Engineer: The target is small ribosomal subunit protein bS6, with this sequence: MAERRRYETTLIINAALEDQEIDAVVSKVTKYIEDNGGEVENIKNAGRRRLAYPINKKYNGCYVHIQFLASSEFQTIYNKFLILEDTILRHLNLDLPDAMIEYRKQRDLEAGKVSTEKVEEKS

The starting design is a 69-residue minibinder: SEEARRIREEARRILESNGLSNARIMIKAARRMPRPAKKRLLEVVLAASELDPLFEVVAEQIRFIISQQ

Here is the predicted structure of the unmutated complex.
């Protein structure tokens, strides 16, 4: 059984698409991951945002983050799949190690803790 | 200040060079940098993220790398 690692894909989807069409693009990606032995753990739609200051082409894109488990061998065919999807303007695939997840968790706790501690310290 | 202006200029160069295609290379290189260079890279990437929000993802990675030292 191939060793699975955790990854996070950030997709930038053509914002000219309707929300239902954007959802369909995301579903196509998650289905591809699962059809190839992966497991999708989390999907976050970060909304429509400006893509870049005027460098190459300006894009308005819909930003979606997908966390999933997969083998490292999947990454090559996955990248080819993403490149061929014309509704996906850009993508960024990164390793998401457990230490990164813990880093995010601690950061989020510290943000909430600061607010809570500020109130309690005033007493 | 002169430092802040140079940081913004370098961020603009990253964006103009299609820097997202190089994001993984940049993150990998950051792991080998001495701590002061990591922090300077973070400043540049944060400036880039003001213009291209996808660079927030890159900045988070560099912050994580710094935190692991």
């Amino acid at each position: 059984m191939a060793e699975r690692r955790r990854y996070e894909t950030t997709l930038i989807i053509n914002a000219a698409l309707e929300d239902q069409e954007i959802d369909a693009v995301v579903s196509k990606v998650t289905k591809y991951i699962e059809d190839n032995g992966g497991e999708v753990e989390n999907i976050k739609n970060a909304g429509r945002r400006r893509l870049a200051y005027p460098i190459n082409k300006k894009y308005n894109g819909c930003y979606v983050h997908i966390q999933f488990l997969a083998s490292s061998e999947f990454q090559t065919i996955y990248n080819k799949f993403l490149i061929l999807e014309d509704t996906i303007l850009r993508h960024l695939n990164l390793d998401l190690p457990d230490a990164m997840i813990e880093y995010r968790k601690q950061r989020d706790l510290e943000a909430g803790k600061v607010s809570t501690e500020k109130v309690e310290e005033k007493s | 200040s002169e430092e802040a202006r140079r940081i913004r200029e370098e961020a603009r160069r990253i964006l103009e060079s299609n820097g997202l295609s190089n994001a993984r290379i940049m993150i990998k290189a950051a792991r080998r940098m001495p701590r002061p260079a990591k922090k300077r890279l973070l400043e540049v990437v944060l400036a880039a993220s003001e213009l291209d929000p996808l660079f927030e993802v890159v900045a988070e990675q560099i912050r994580f790398i710094i935190s692991q030292q």

How does it sit?

Analyst: Its fourth helix supplies most of the interface. Binder L54, V57 and Q61 lie on the target's strands, while F64 and S67 meet the target helix carrying Y103. Binder E56 forms a salt bridge with target R49, and binder E60 with target R104 and R107. All structures and binding effects here are inferred by computation, not observed.

Engineer: The first step edits the binder: N to Q at position 18, L to N at 51 and L to M at 54.

Analyst: Computed binding stays about level, so the start remains the parent, the best design so far. Binder M54 trades target Y63 for R90, H91 and L92, while position 51 loses its backbone hydrogen bond with target Y53. Position 18 has no steady partner.

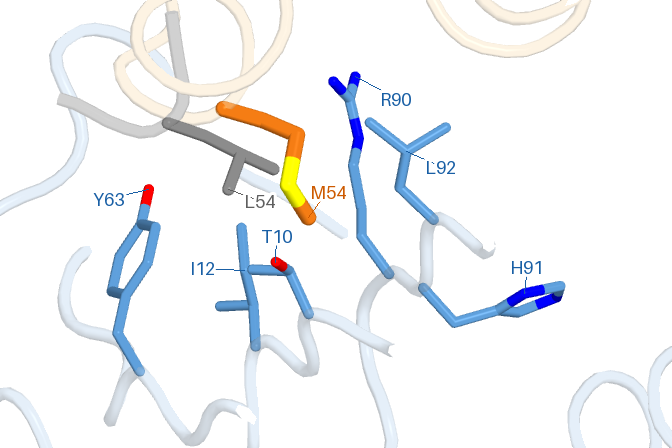
L to M at position 54, with the old side chain gray, the new one orange, and target residues including T10, I12 and L92 blue. Each close-up shows one of several predicted models, with close polar atoms joined by dashes; the text goes by what most predictions agree on, which may be fewer bonds.

Engineer: What about R to I at position 24 with E to Y at 60?

Analyst: The modelled interaction gets far weaker. The tyrosine lies against target R104 and R107 but cannot form glutamate's salt bridges. Position 24 hardly touches the target either way, so the lost negative charge is the likelier cause.

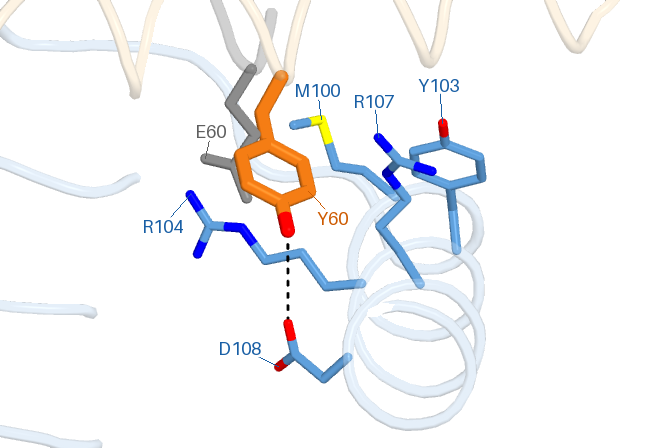
E to Y at position 60, beside target M100, Y103, R104 and R107.

Engineer: And N to Q at position 18, E to K at 60 and R to K at 63?

Analyst: Computed binding drops sharply. Binder K63 settles against target Y103 and binder Q18 grazes target Y59, but the salt bridges at 60 vanish. Lysine there faces the target's arginines, which plausibly repel it.

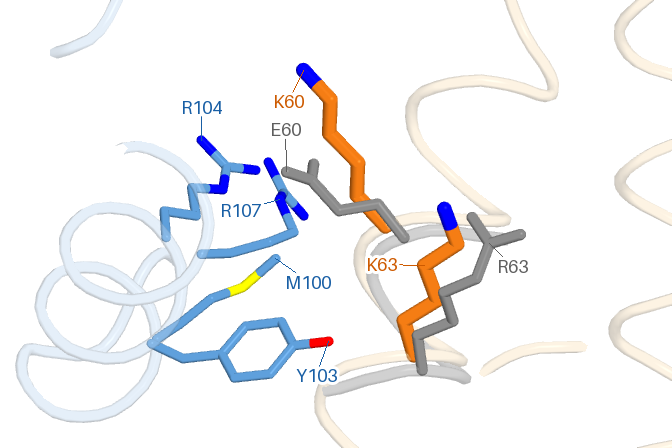
E to K at position 60 and R to K at 63, near target Y103, R104 and R107.

Engineer: Next is R to Q at position 12, P to A at 53 and S to A at 67.

Analyst: The modelled interaction is about as strong as before. Both alanines keep the old target partners, R49 for position 53 and Y103 for 67, and binder A53 adds target Y63. Position 12 stays off the interface.

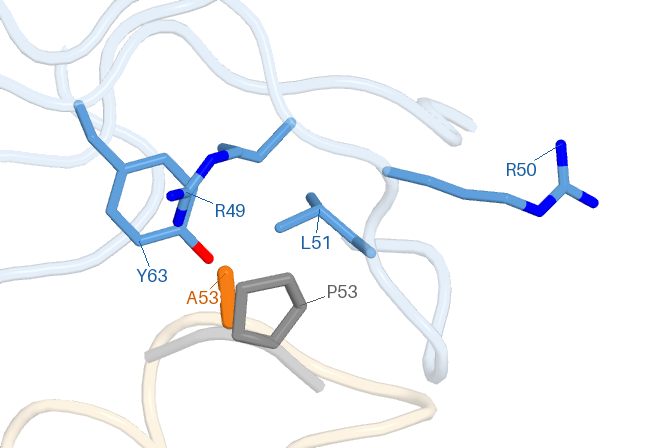
P to A at position 53, with target R49 and Y63.

Engineer: What does R to E at position 63 do alone?

Analyst: Computed binding hardly moves. The arginine only brushes target Y103, and the glutamate only brushes target Y103 and R107. This position seems too peripheral for a charge reversal to matter.

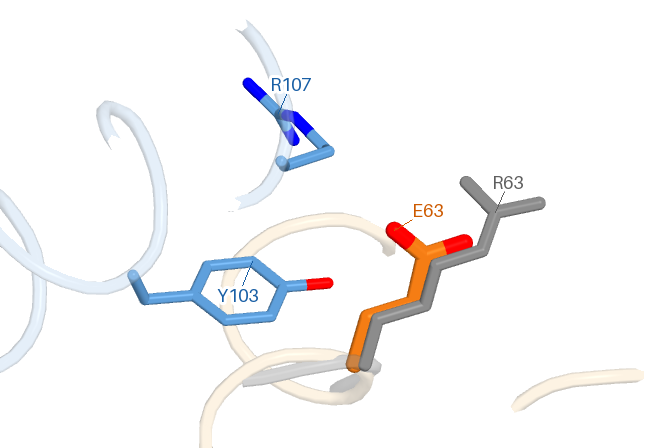
R to E at position 63, beside target Y103 and R107.

Engineer: And that same edit with N to G at position 18?

Analyst: Again, computed binding holds steady. Binder E63 now rests on target Y103, without evident benefit, and position 18 in the first helix still has no lasting contact.

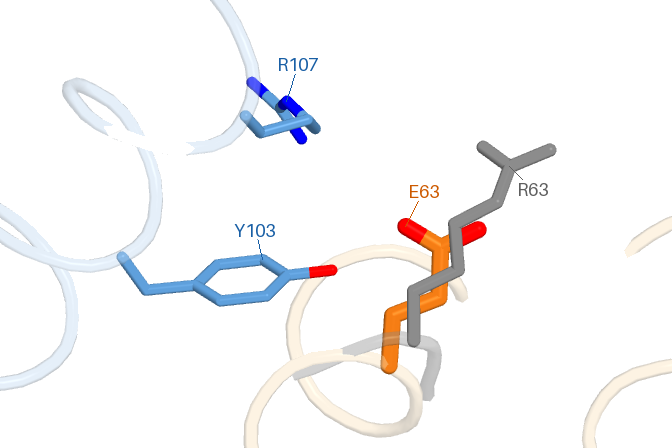
Target Y103 and R107 around the edit of R to E at position 63.

Engineer: How about L to D at position 51 with D to I at 52?

Analyst: The modelled interaction weakens. Position 51 gives up its backbone hydrogen bond with target Y53, and binder L54 comes away from target T10 and I12. Altering this turn into the fourth helix may unseat the neighbouring hydrophobic packing.

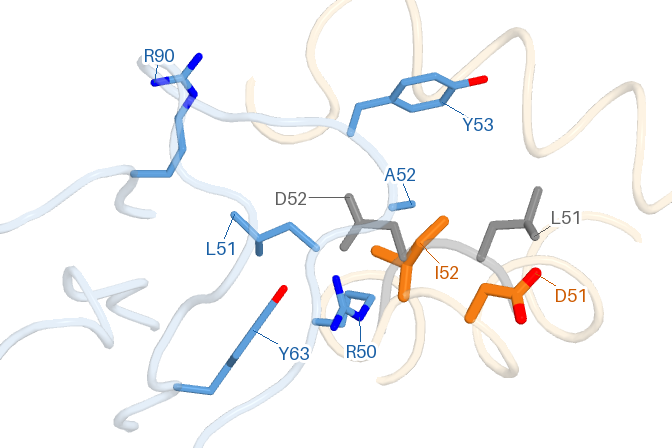
L to D at position 51 and D to I at 52, near target A52, Y53 and Y63.

Engineer: Then L to F at position 20, A to W at 23 and D to A at 52?

Analyst: Computed binding goes down. The larger rings find no new partners: binder F20 stays on target R90, and binder W23 only skims target L92. Position 52 loses its faint contacts. No single edit can be blamed.

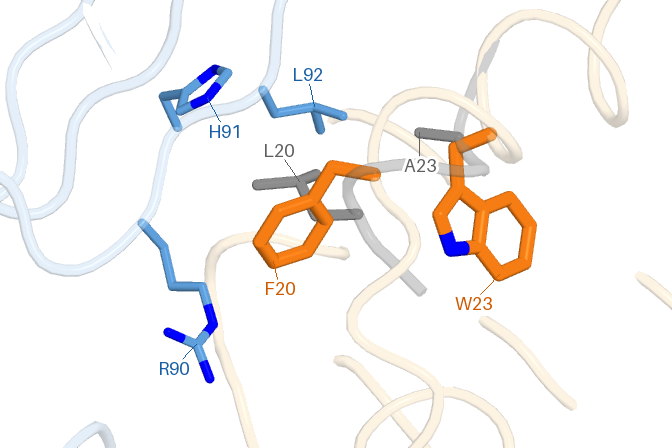
L to F at position 20 and A to W at 23, near target R90 and L92, with the old binder laid onto the new pose.

Engineer: What follows from E to D at position 16 and E to M at 60?

Analyst: A weaker modelled interaction. Methionine touches target M100 and R107 but makes no salt bridges, and binder R63 now sits close to the like-charged target R107. Position 16 has no steady contact, which points to 60.

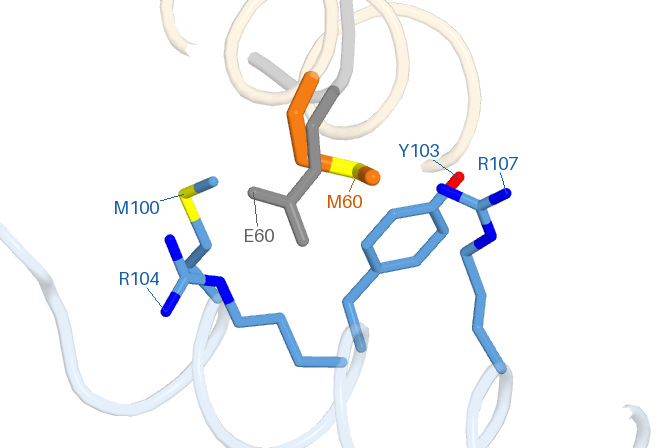
E to M at position 60, with target M100, R104 and R107.

Engineer: What about just E to Q at position 60?

Analyst: Computed binding falls. Glutamine has nearly glutamate's shape, but offers a hydrogen bond to target R104 in place of the salt bridges. As a lone edit, this is good evidence that the charge matters.

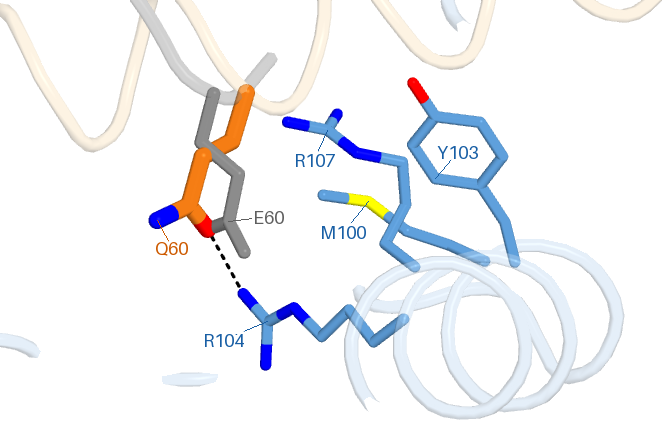
E to Q at position 60, facing target R104 and R107.

Engineer: And E to N at position 60?

Analyst: The modelled interaction gets weaker here too. The shorter amide hydrogen-bonds to target R107, but the salt bridges are gone, and binder P53 leaves target R49. A neutral polar group apparently cannot replace the carboxylate.

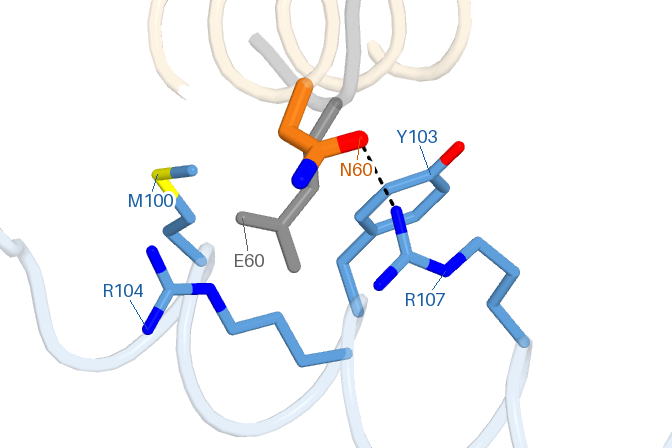
E to N at position 60, facing target R104 and R107.

Engineer: The next step is D to M at position 52.

Analyst: Computed binding is essentially unchanged. This loop residue goes from grazing target A52, Y63 and R90 to resting on target Y53 and I55. The contacts don't explain why that brings no gain.

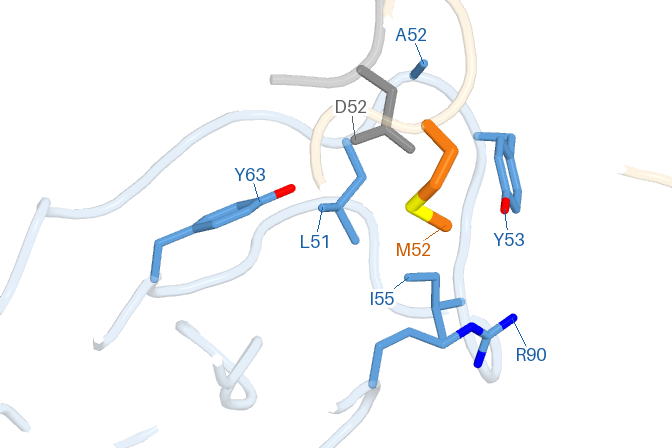
D to M at position 52, with target Y53, I55 and R90.

Engineer: What about V to Y at position 57?

Analyst: The modelled interaction stays comparable. Valine sits on target L92, whereas tyrosine reaches target T10 and H65. Binder R24 gains a salt bridge with target D95, but binder L20 and P53 lose packing, so the changes may cancel.

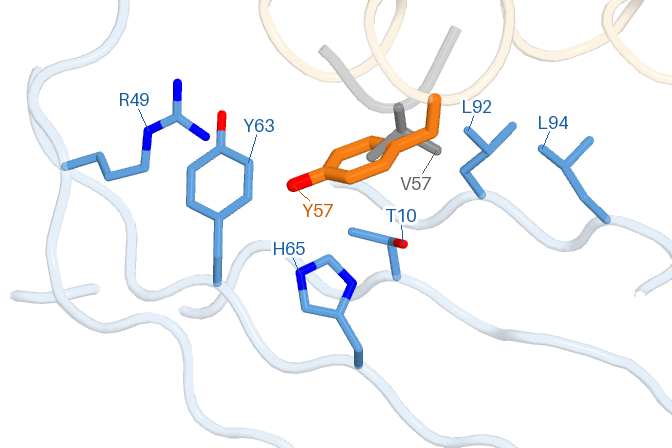
V to Y at position 57, among target T10, H65 and L92.

Engineer: And L to V at position 20 with R to Q at 24?

Analyst: Computed binding goes up, and both edits enter the new parent. Binder V20 keeps the contact with target R90. Where arginine hardly touched, binder Q24 lies on target L92 and hydrogen-bonds to the backbone of target N93. Smaller side chains may seat the second helix better, though the edits aren't separated.

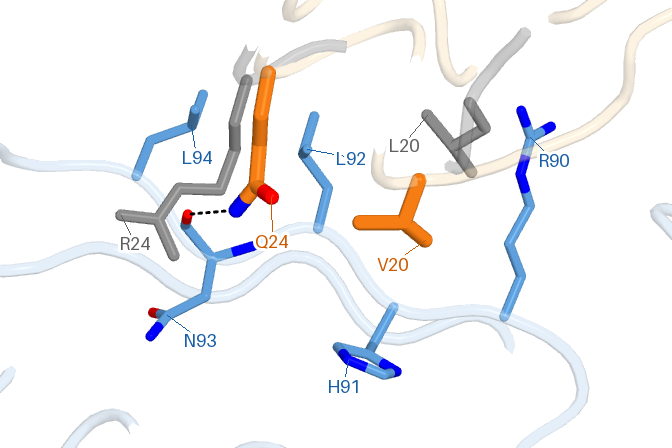
L to V at position 20 and R to Q at 24, near target R90, L92 and N93, with the old binder laid onto the new pose.

Engineer: From that parent, L to I at position 54, F to Y at 64 and Q to Y at 68?

Analyst: The modelled interaction loses strength. Binder I54 adds target I12 and H91, but binder Y64 loses target P97, and binder Q24 slips off target L92. Position 68 still only grazes target A99. The altered branching or the hydroxyl at 64 may fit less well.

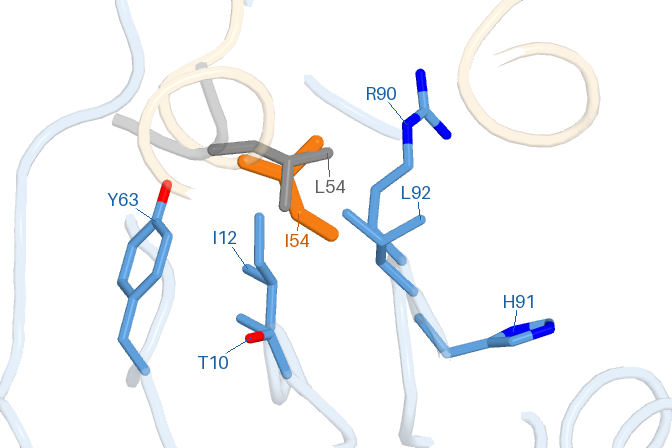
L to I at position 54, among target T10, I12, H91 and L92.

Engineer: What about N to T at position 18, L to M at 51 and Q to H at 61?

Analyst: The modelled interaction gets stronger, and all three carry forward. Binder H61 keeps target L94 and adds M100, spanning strand and helix. Binder M51 firms up a slight contact with target Y53, and binder Q24 shifts its hydrogen bond to the backbone of target D95. Position 18 remains unengaged.

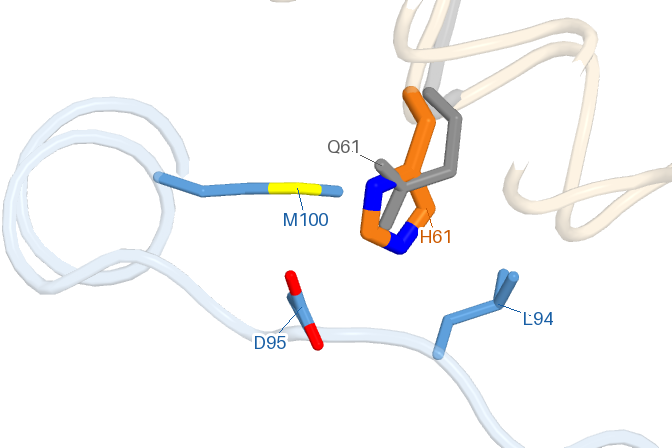
Q to H at position 61, with target L94, D95 and M100.

Engineer: Then H to I at position 61?

Analyst: Computed binding goes down steeply. Isoleucine touches the same target L94 and M100, so its partners don't explain the drop. Binder Q24 moves from target D95 back to N93, suggesting that the flat, polar histidine supports a seating that branched isoleucine does not.

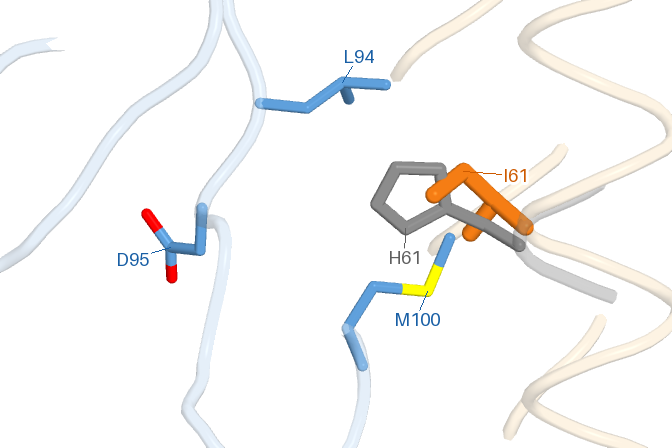
H to I at position 61, with target L94, D95 and M100.

Engineer: And E to A at position 60 with F to I at 64?

Analyst: The modelled interaction becomes much weaker. Alanine forfeits the salt bridges to target R104 and R107. Binder I64 keeps phenylalanine's partners, though binder S67 leaves target Y103. This fits the other losses at 60, but removing the ring may contribute.

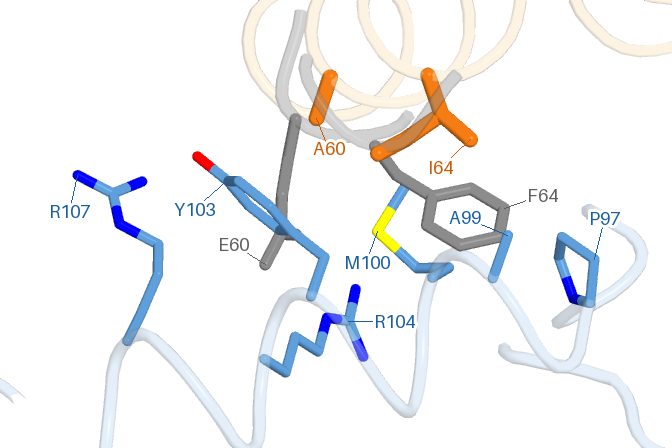
E to A at position 60 and F to I at 64, near target M100, Y103, R104 and R107.

Engineer: What does M to Y at position 51 do?

Analyst: Computed binding rises, and the edit is kept. Methionine rests on target Y53, whereas tyrosine merely brushes target Y59. However, binder D52 and P53 now settle on that Y59, and binder F64 regains target P97. The benefit seems indirect, perhaps through a repositioned loop.

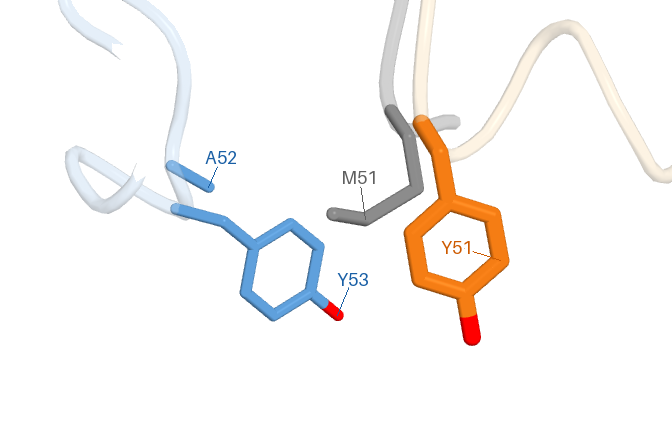
M to Y at position 51, near target A52 and Y53.

Engineer: Which design is best overall?

Analyst: This latest one, with a confidently predicted interface and computed binding far above the start. It carries T18, V20, Q24, Y51 and H61: SEEARRIREEARRILESTGVSNAQIMIKAARRMPRPAKKRLLEVVLAASEYDPLFEVVAEHIRFIISQQ

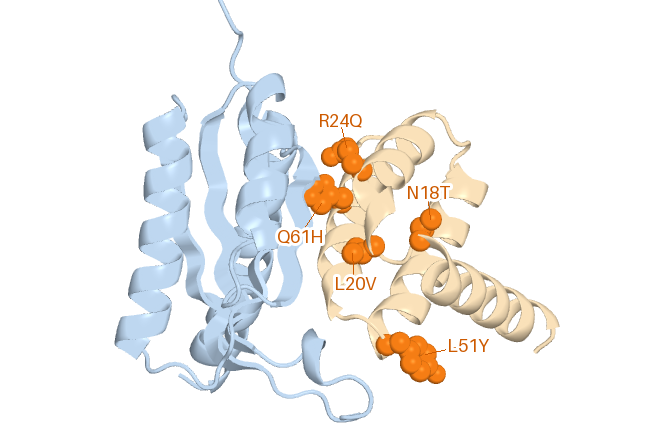
The whole final complex, with the target pale blue, the binder pale orange and side chains that differ from the start as orange spheres.

Engineer: So what does this target want from a binder?

Analyst: The predictions favor glutamate at binder position 60, facing target R104 and R107, and histidine at 61, across target L94 and M100. Around them they favor hydrophobic packing: binder I27, L54 and V57 on the target's strands, and binder F64 against target P97, A99, M100 and Y103. Binder E56 and D52 pair with target R49 and R90, although 56 is never varied and 52 accepts methionine in the starting design.

They also favor valine at 20 together with glutamine at 24, whose amide reaches the target backbone, and tyrosine at 51, beside the loop that meets target Y59. Positions 18 and 63 appear tolerant. They argue against a neutral or positive residue at 60, isoleucine at 61 and, less certainly, bulky rings at 20 and 23 or aspartate at 51 paired with isoleucine at 52.